A nanobody against a Lactobacillaceae flavodoxin family protein

The binder covers an exposed beta strand of a flavodoxin family protein from Lactobacillaceae, along with nearby loops and charged residues on neighbouring helices. It is a 125-residue nanobody whose CDR3 runs alongside that strand while CDR1 and CDR2 touch down near one end. Nothing here has been tested at the bench: structures and binding effects alike are computed.

Target: MAKILFINASENINGNTVKLAVKLLKGLEYQQINLVDYKIYQIGQLYPDDQFNEIYQAMVDADTIILGTPVYWHDMSAYLKTLIERISQKTGRNELARQKIALVVQGASPVDGVKMVDKTISGFCRVGNMDYLGKASASLGLTKLREKIQEGIINA

Starting nanobody: DVQLVESGGGLVQPGGSLRLSCAASGRTSSIYDMGWFRQAPGKAREFVVAITWDGSTNDAVSLEGRFTISRDNAKNTVYLQINSLRPEDTAVYYCASSRVIIIGRPLEESEVDYWGQGTLVTVSS

Numbering is sequential along each chain and follows no antibody scheme. Every edit is to the nanobody, and each round is compared with the baseline, the best design so far.

Round 1. The edits are R99->P, I101->S and D113->W, all in CDR3. R99 rests on the target's Y38 and forms a salt bridge with its E54, I101 pairs backbone to backbone with target Q32, and D113 sits near the like charge of E54. The result is a large predicted loss. No reliable bound structure emerges. Proline may distort the loop and serine offers little to pack with, but the edits cannot be judged separately.

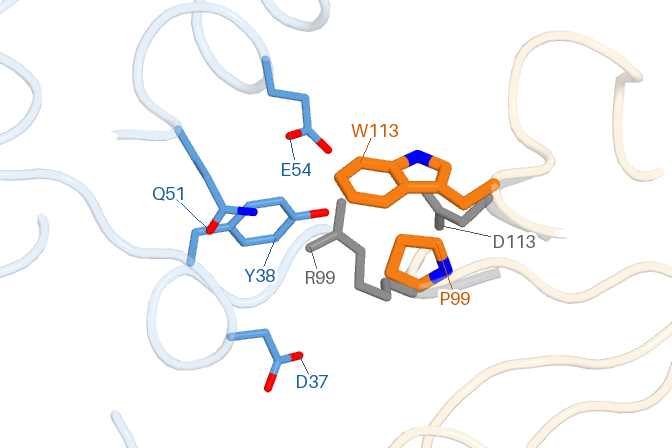
D113->W and R99->P overlaid on the baseline pose near target D37, Y38, Q51 and E54, with old side chains gray, new ones orange and target residues blue. Here and below, any dashes link polar atoms that lie close in one sampled model; the discussion ignores those that don't recur across predictions.

Round 2. V100->T changes a CDR3 valine that lies against target Q31 and I33. This is predicted to boost binding and becomes the baseline. Threonine touches the same two residues, so the contacts do not explain the gain. Plausibly it keeps valine's strand-friendly branched shape while its hydroxyl better suits a partly polar site.

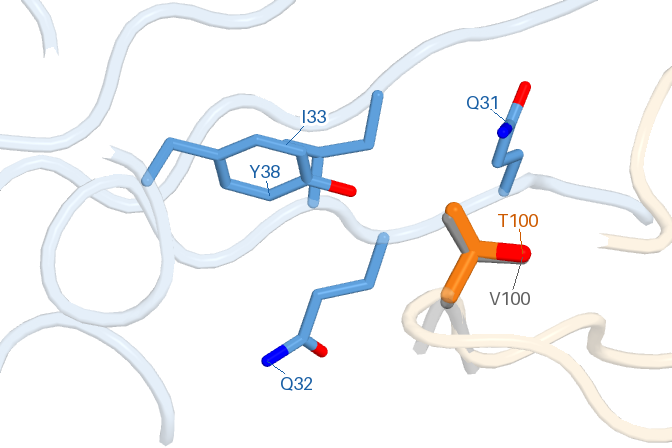
V100->T beside target Q31, Q32, I33 and Y38.

Round 3. I101->Q, I102->H and I103->L replace three consecutive isoleucines. They lie against target Q32, Q31 and Y30 respectively, and the outer two make backbone hydrogen bonds to the strand. The variant is expected to be a much weaker binder. Its placement on the target is uncertain, perhaps because removing three beta-branched residues at once loosens the extended shape needed for pairing.

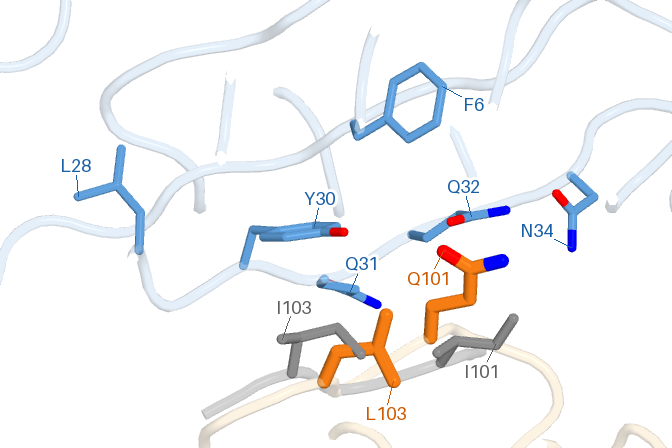
I101->Q and I103->L overlaid on the baseline pose, with target L28, Y30, Q31, Q32 and N34.

Round 4. G104->S adds a side chain to a CDR3 position that only grazes target E29. Predicted binding drops sharply, and the complex cannot be modelled with confidence. Serine may shift the loop's preferred shape without earning a useful contact, though that is a guess.

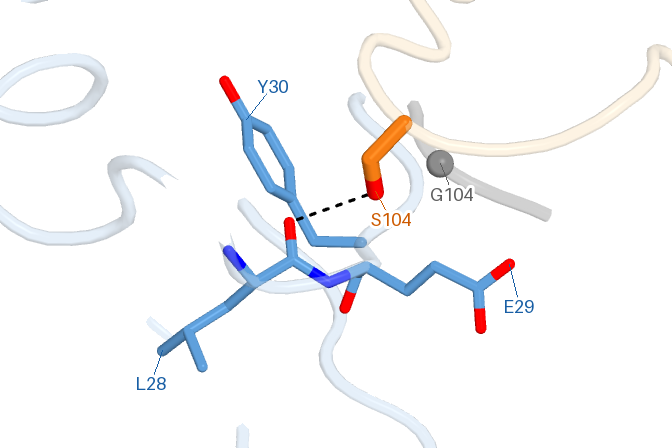
G104->S next to target L28, E29 and Y30.

Round 5. Y32->N in CDR1 comes with T100->K and G104->S. The binder's Y32 leans on target I13 and D37 and hydrogen bonds to D37, T100 touches Q31 and I33, and G104 brushes E29. Together they are predicted to diminish binding greatly. There is no dependable pose to inspect. Since G104->S does comparable damage alone, this says little about the other two edits.

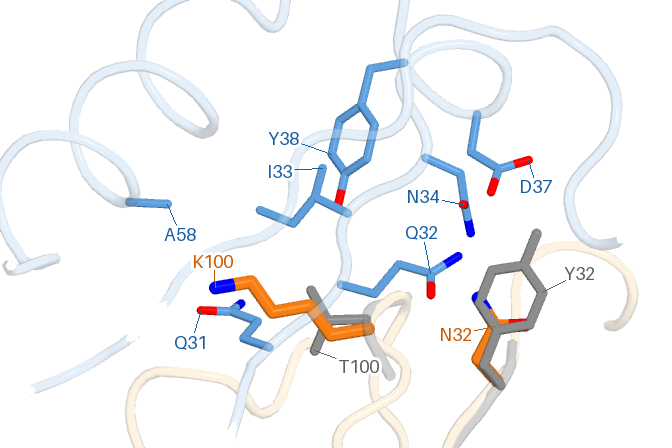
Y32->N and T100->K overlaid on the baseline pose, with target Q31, I33, N34, D37 and Y38.

Round 6. The edits are R99->K, I103->Y and D113->K. R99 contacts target Y38 and E54, I103 pairs with and rests on target Y30, and D113 faces E54. This is a predicted gain, and all three carry forward. K113 now makes the salt bridge with E54, while K99 stays on Y38 and hydrogen bonds to the backbone of target D37. Y103 preserves the pairing with Y30, and T100 trades its I33 contact for hydrogen bonds to target Q31 and the Q32 backbone. Turning repulsion into attraction at E54 is a likely contributor, but it is not isolated.

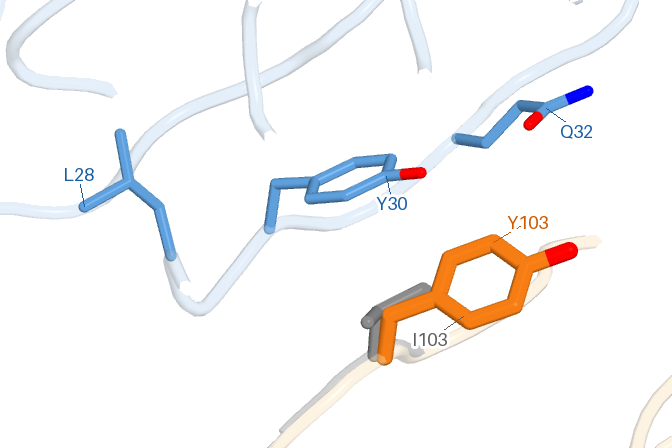
I103->Y among target L28, Y30 and Q32.

Round 7. K99->M is paired with G104->N. The lysine touches target Y38 and the D37 backbone, while the glycine has almost no contact with E29. The design is expected to be a stronger binder and takes over as the baseline. M99 lies against both D37 and Y38. N104 reaches target L28 and E29 and hydrogen bonds to the L28 backbone. Either edit could be responsible, but position 104 evidently need not be glycine. Asparagine may supply a bond that the shorter serine cannot, although serine was tried in a different background.

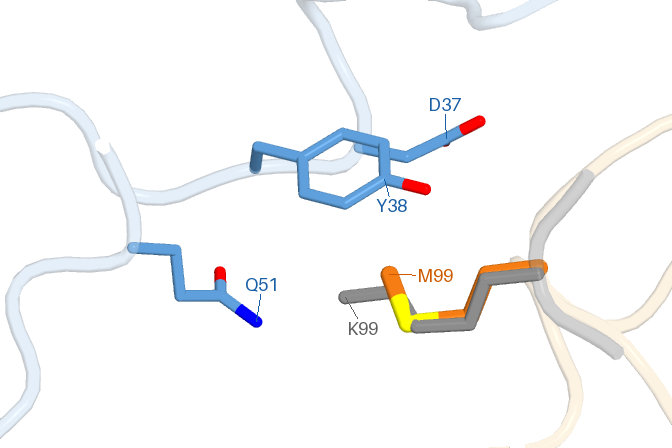
K99->M near target D37, Y38 and Q51.

Round 8. I101->E puts an acid where isoleucine pairs with and packs against target Q32. A large predicted loss follows. Glutamate keeps both interactions and even adds a hydrogen bond to Q32, so the contacts do not account for it. The cost may lie in partly burying a charge, or in giving up a branched hydrophobic residue that steadies the strand.

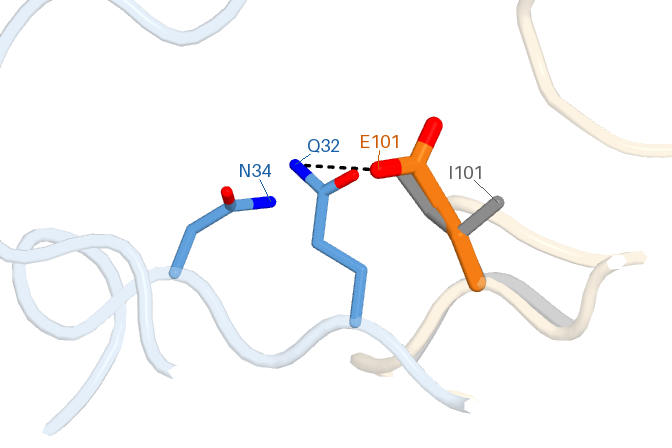
I101->E with target Q32 and N34.

Round 9. I102->L swaps the residue resting on target Q31 for its isomer. This is predicted to diminish binding severely, leaving no trustworthy pose. Size and hydrophobicity hardly change, which points to shape: leucine branches farther from the backbone and favors an extended strand less.

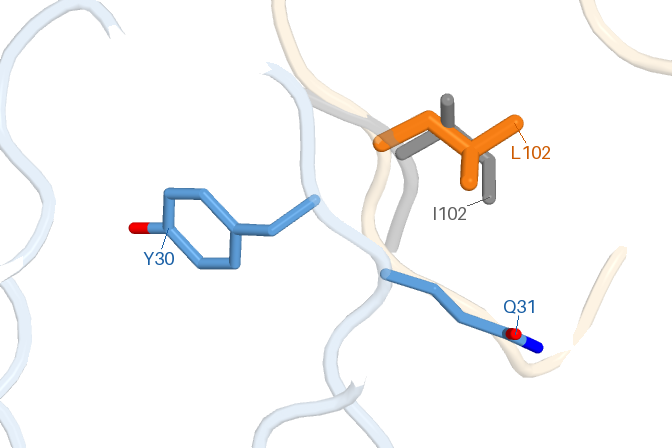
I102->L overlaid on the baseline pose beside target Y30 and Q31.

Round 10. W53->Y in CDR2 accompanies Y103->W. In the current baseline, W53 sits on target I13 and Y103 pairs with and packs against target Y30. The pair is predicted to boost binding, and both edits are kept. Y53 holds on to I13 and adds a hydrogen bond to target N14. W103 retains its Y30 contacts and gains a hydrogen bond to target Q32, while N104 stops packing against L28. Each new ring seems to place a polar group near an amide, though their shares of the gain are unknown.

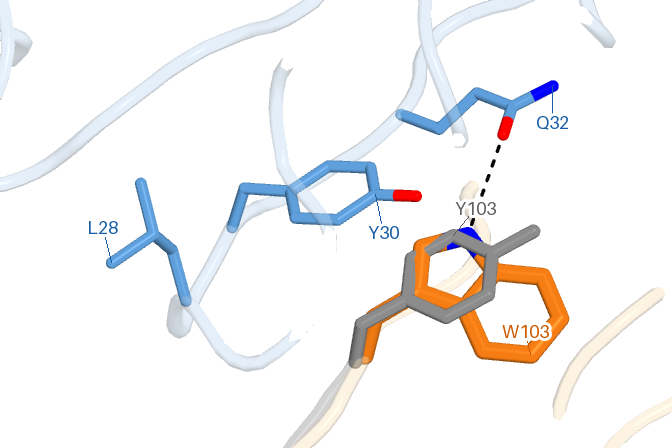
Y103->W with target L28, Y30 and Q32.

Round 11. R27->Y alters a CDR1 residue with no consistent target contact. The variant is expected to be a far weaker binder, and its docking is unresolved. No lost contact explains this; an indirect effect on the shape of CDR1 is possible.

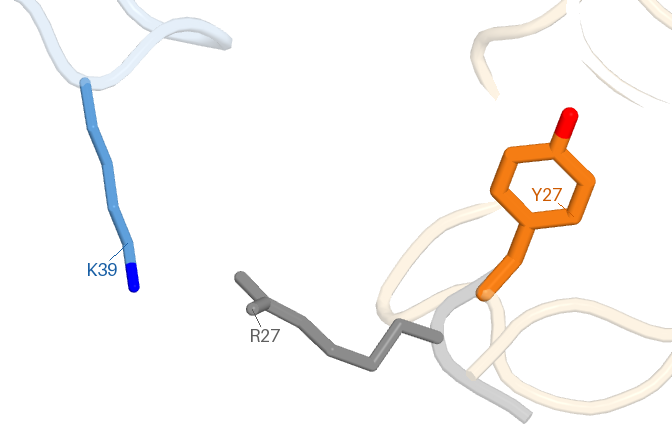
R27->Y overlaid on the baseline pose, with target K39.

Round 12. M99->A and I102->V shorten two side chains, the first lying on target D37 and Y38, the second on Q31. The predicted loss is large. A99 only skims Y38, V102 only skims target Y30 and Q31, and the binder's Y32 loses its contact with I13. Reduced packing is the likely cause. Valine is beta-branched too, so branching at 102 is not enough to preserve this interface.

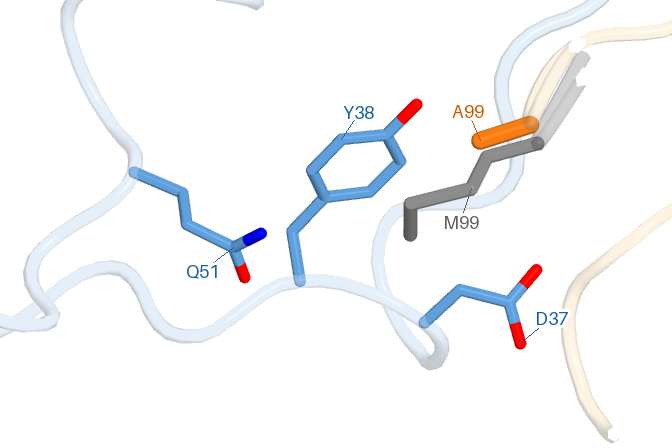
M99->A near target D37, Y38 and Q51.

Round 13. I102->L is combined with R105->K, at CDR3 positions touching target Q31 and E29 respectively. Modelled binding falls steeply. Both new residues keep those contacts, but the salt bridge from binder E108 to target K3 disappears. Leucine alone was already costly in round 9, so the lysine cannot be singled out.

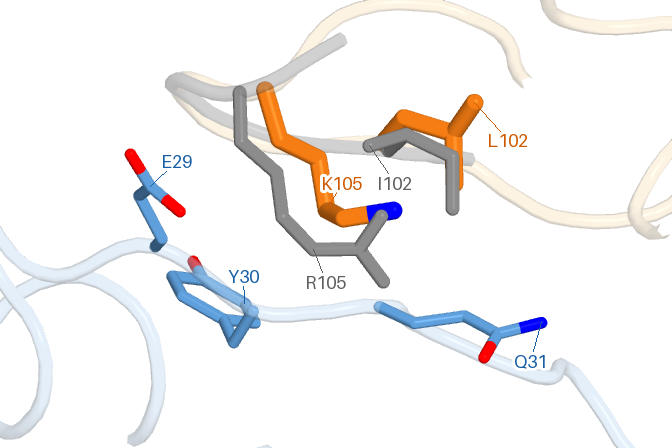
I102->L and R105->K along target E29, Y30 and Q31.

Round 14. R27->E reverses the charge at the CDR1 position that lacks a steady target contact. Predicted binding is essentially unchanged, and the baseline keeps arginine. Glutamate makes no lasting contact either, and the hydrogen bond from binder Y53 to target N14 drops out. Positive charge at 27 thus looks dispensable, suggesting that the trouble in round 11 comes from tyrosine itself.

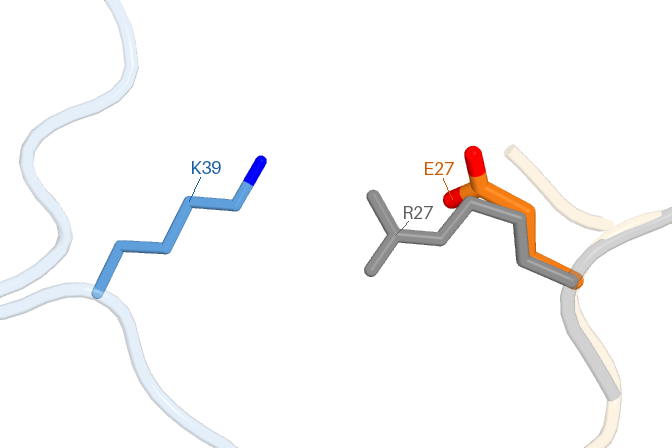
R27->E with target K39.

Round 15. The edits are Y32->N, Y53->W and N104->S. Binder Y32 rests on target I13 and D37 and by now hydrogen bonds to both N34 and D37. Y53 contacts I13 and N14, and N104 contacts E29 and the L28 backbone. The set is predicted to diminish binding heavily. No convincing complex forms in the model, probably because anchors at both ends of the site are disturbed together.

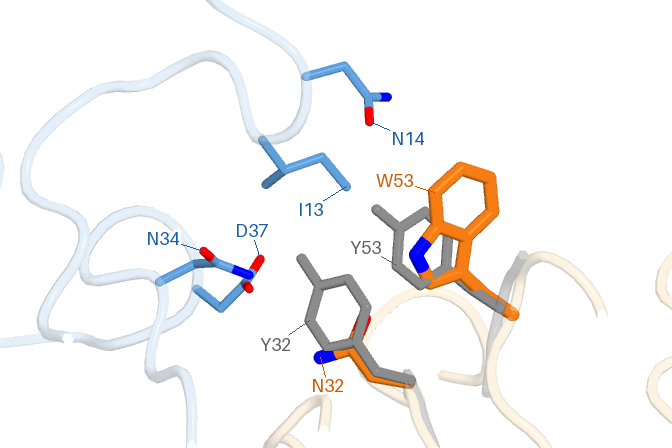
Y32->N and Y53->W overlaid on the baseline pose, with target I13, N14, N34 and D37.

Round 16. Y32->Q and I102->R replace the tyrosine spanning target I13, N34 and D37 and the isoleucine on Q31. This brings a large predicted loss, with no well-defined binding mode. Glutamine lacks the ring's flat packing surface, and arginine puts a flexible charge into the paired stretch. Either could be at fault.

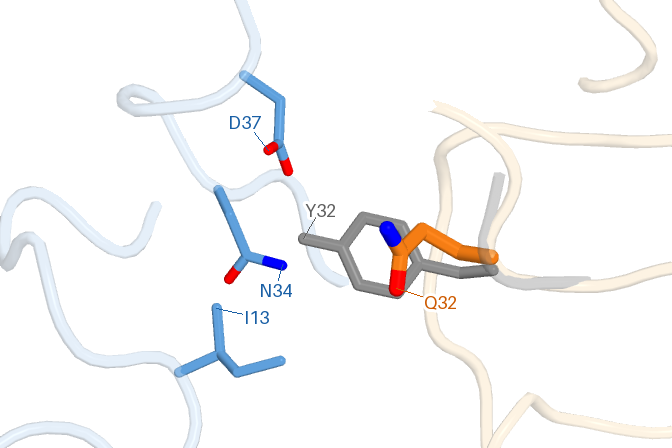
Y32->Q overlaid on the baseline pose, with target I13, N34 and D37.

The best design is the one from round 10, carrying W53->Y, R99->M, V100->T, I103->W, G104->N and D113->K. It has a confidently modelled interface and is expected to be a much stronger binder than the starting nanobody.

Final nanobody: DVQLVESGGGLVQPGGSLRLSCAASGRTSSIYDMGWFRQAPGKAREFVVAITYDGSTNDAVSLEGRFTISRDNAKNTVYLQINSLRPEDTAVYYCASSMTIIWNRPLEESEVKYWGQGTLVTVSS

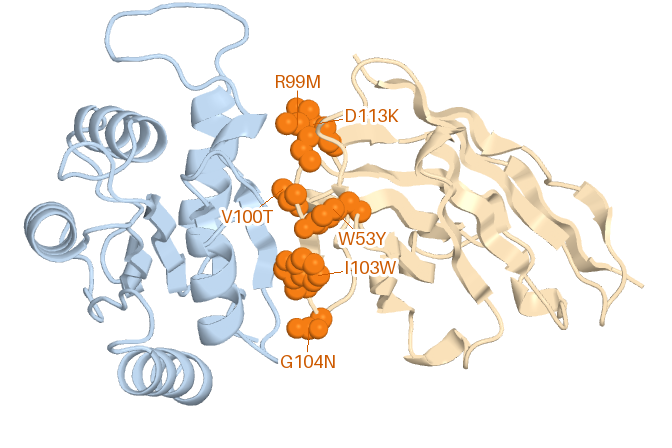
The whole final complex, with the target pale blue, the binder pale orange and side chains that differ from the start as orange spheres.

The predictions favor a CDR3 that pairs with the target's strand, with backbone hydrogen bonds from binder 101 and 103 to target Q32 and Y30. They favor threonine at 100, isoleucine at 101 and 102, and a large aromatic at 103. On either side, the preferred design has methionine at 99 against target D37 and Y38, and asparagine at 104 reaching the L28 backbone. Tyrosines at binder 32 and 53 cover target I13 and hydrogen bond to N34, D37 and N14. Opposite charges meet at the rim, binder K113 with target E54 and binder E108 with target K3. Among the changes kept, only T100 was tested alone, so the others are supported as combinations.

The clearest things to avoid, on these predictions, are glutamate at 101, leucine at 102, serine at 104 and tyrosine at 27. Shrinking 99 and 102 together or replacing the binder's Y32 also looks risky, though that evidence comes only from combined edits.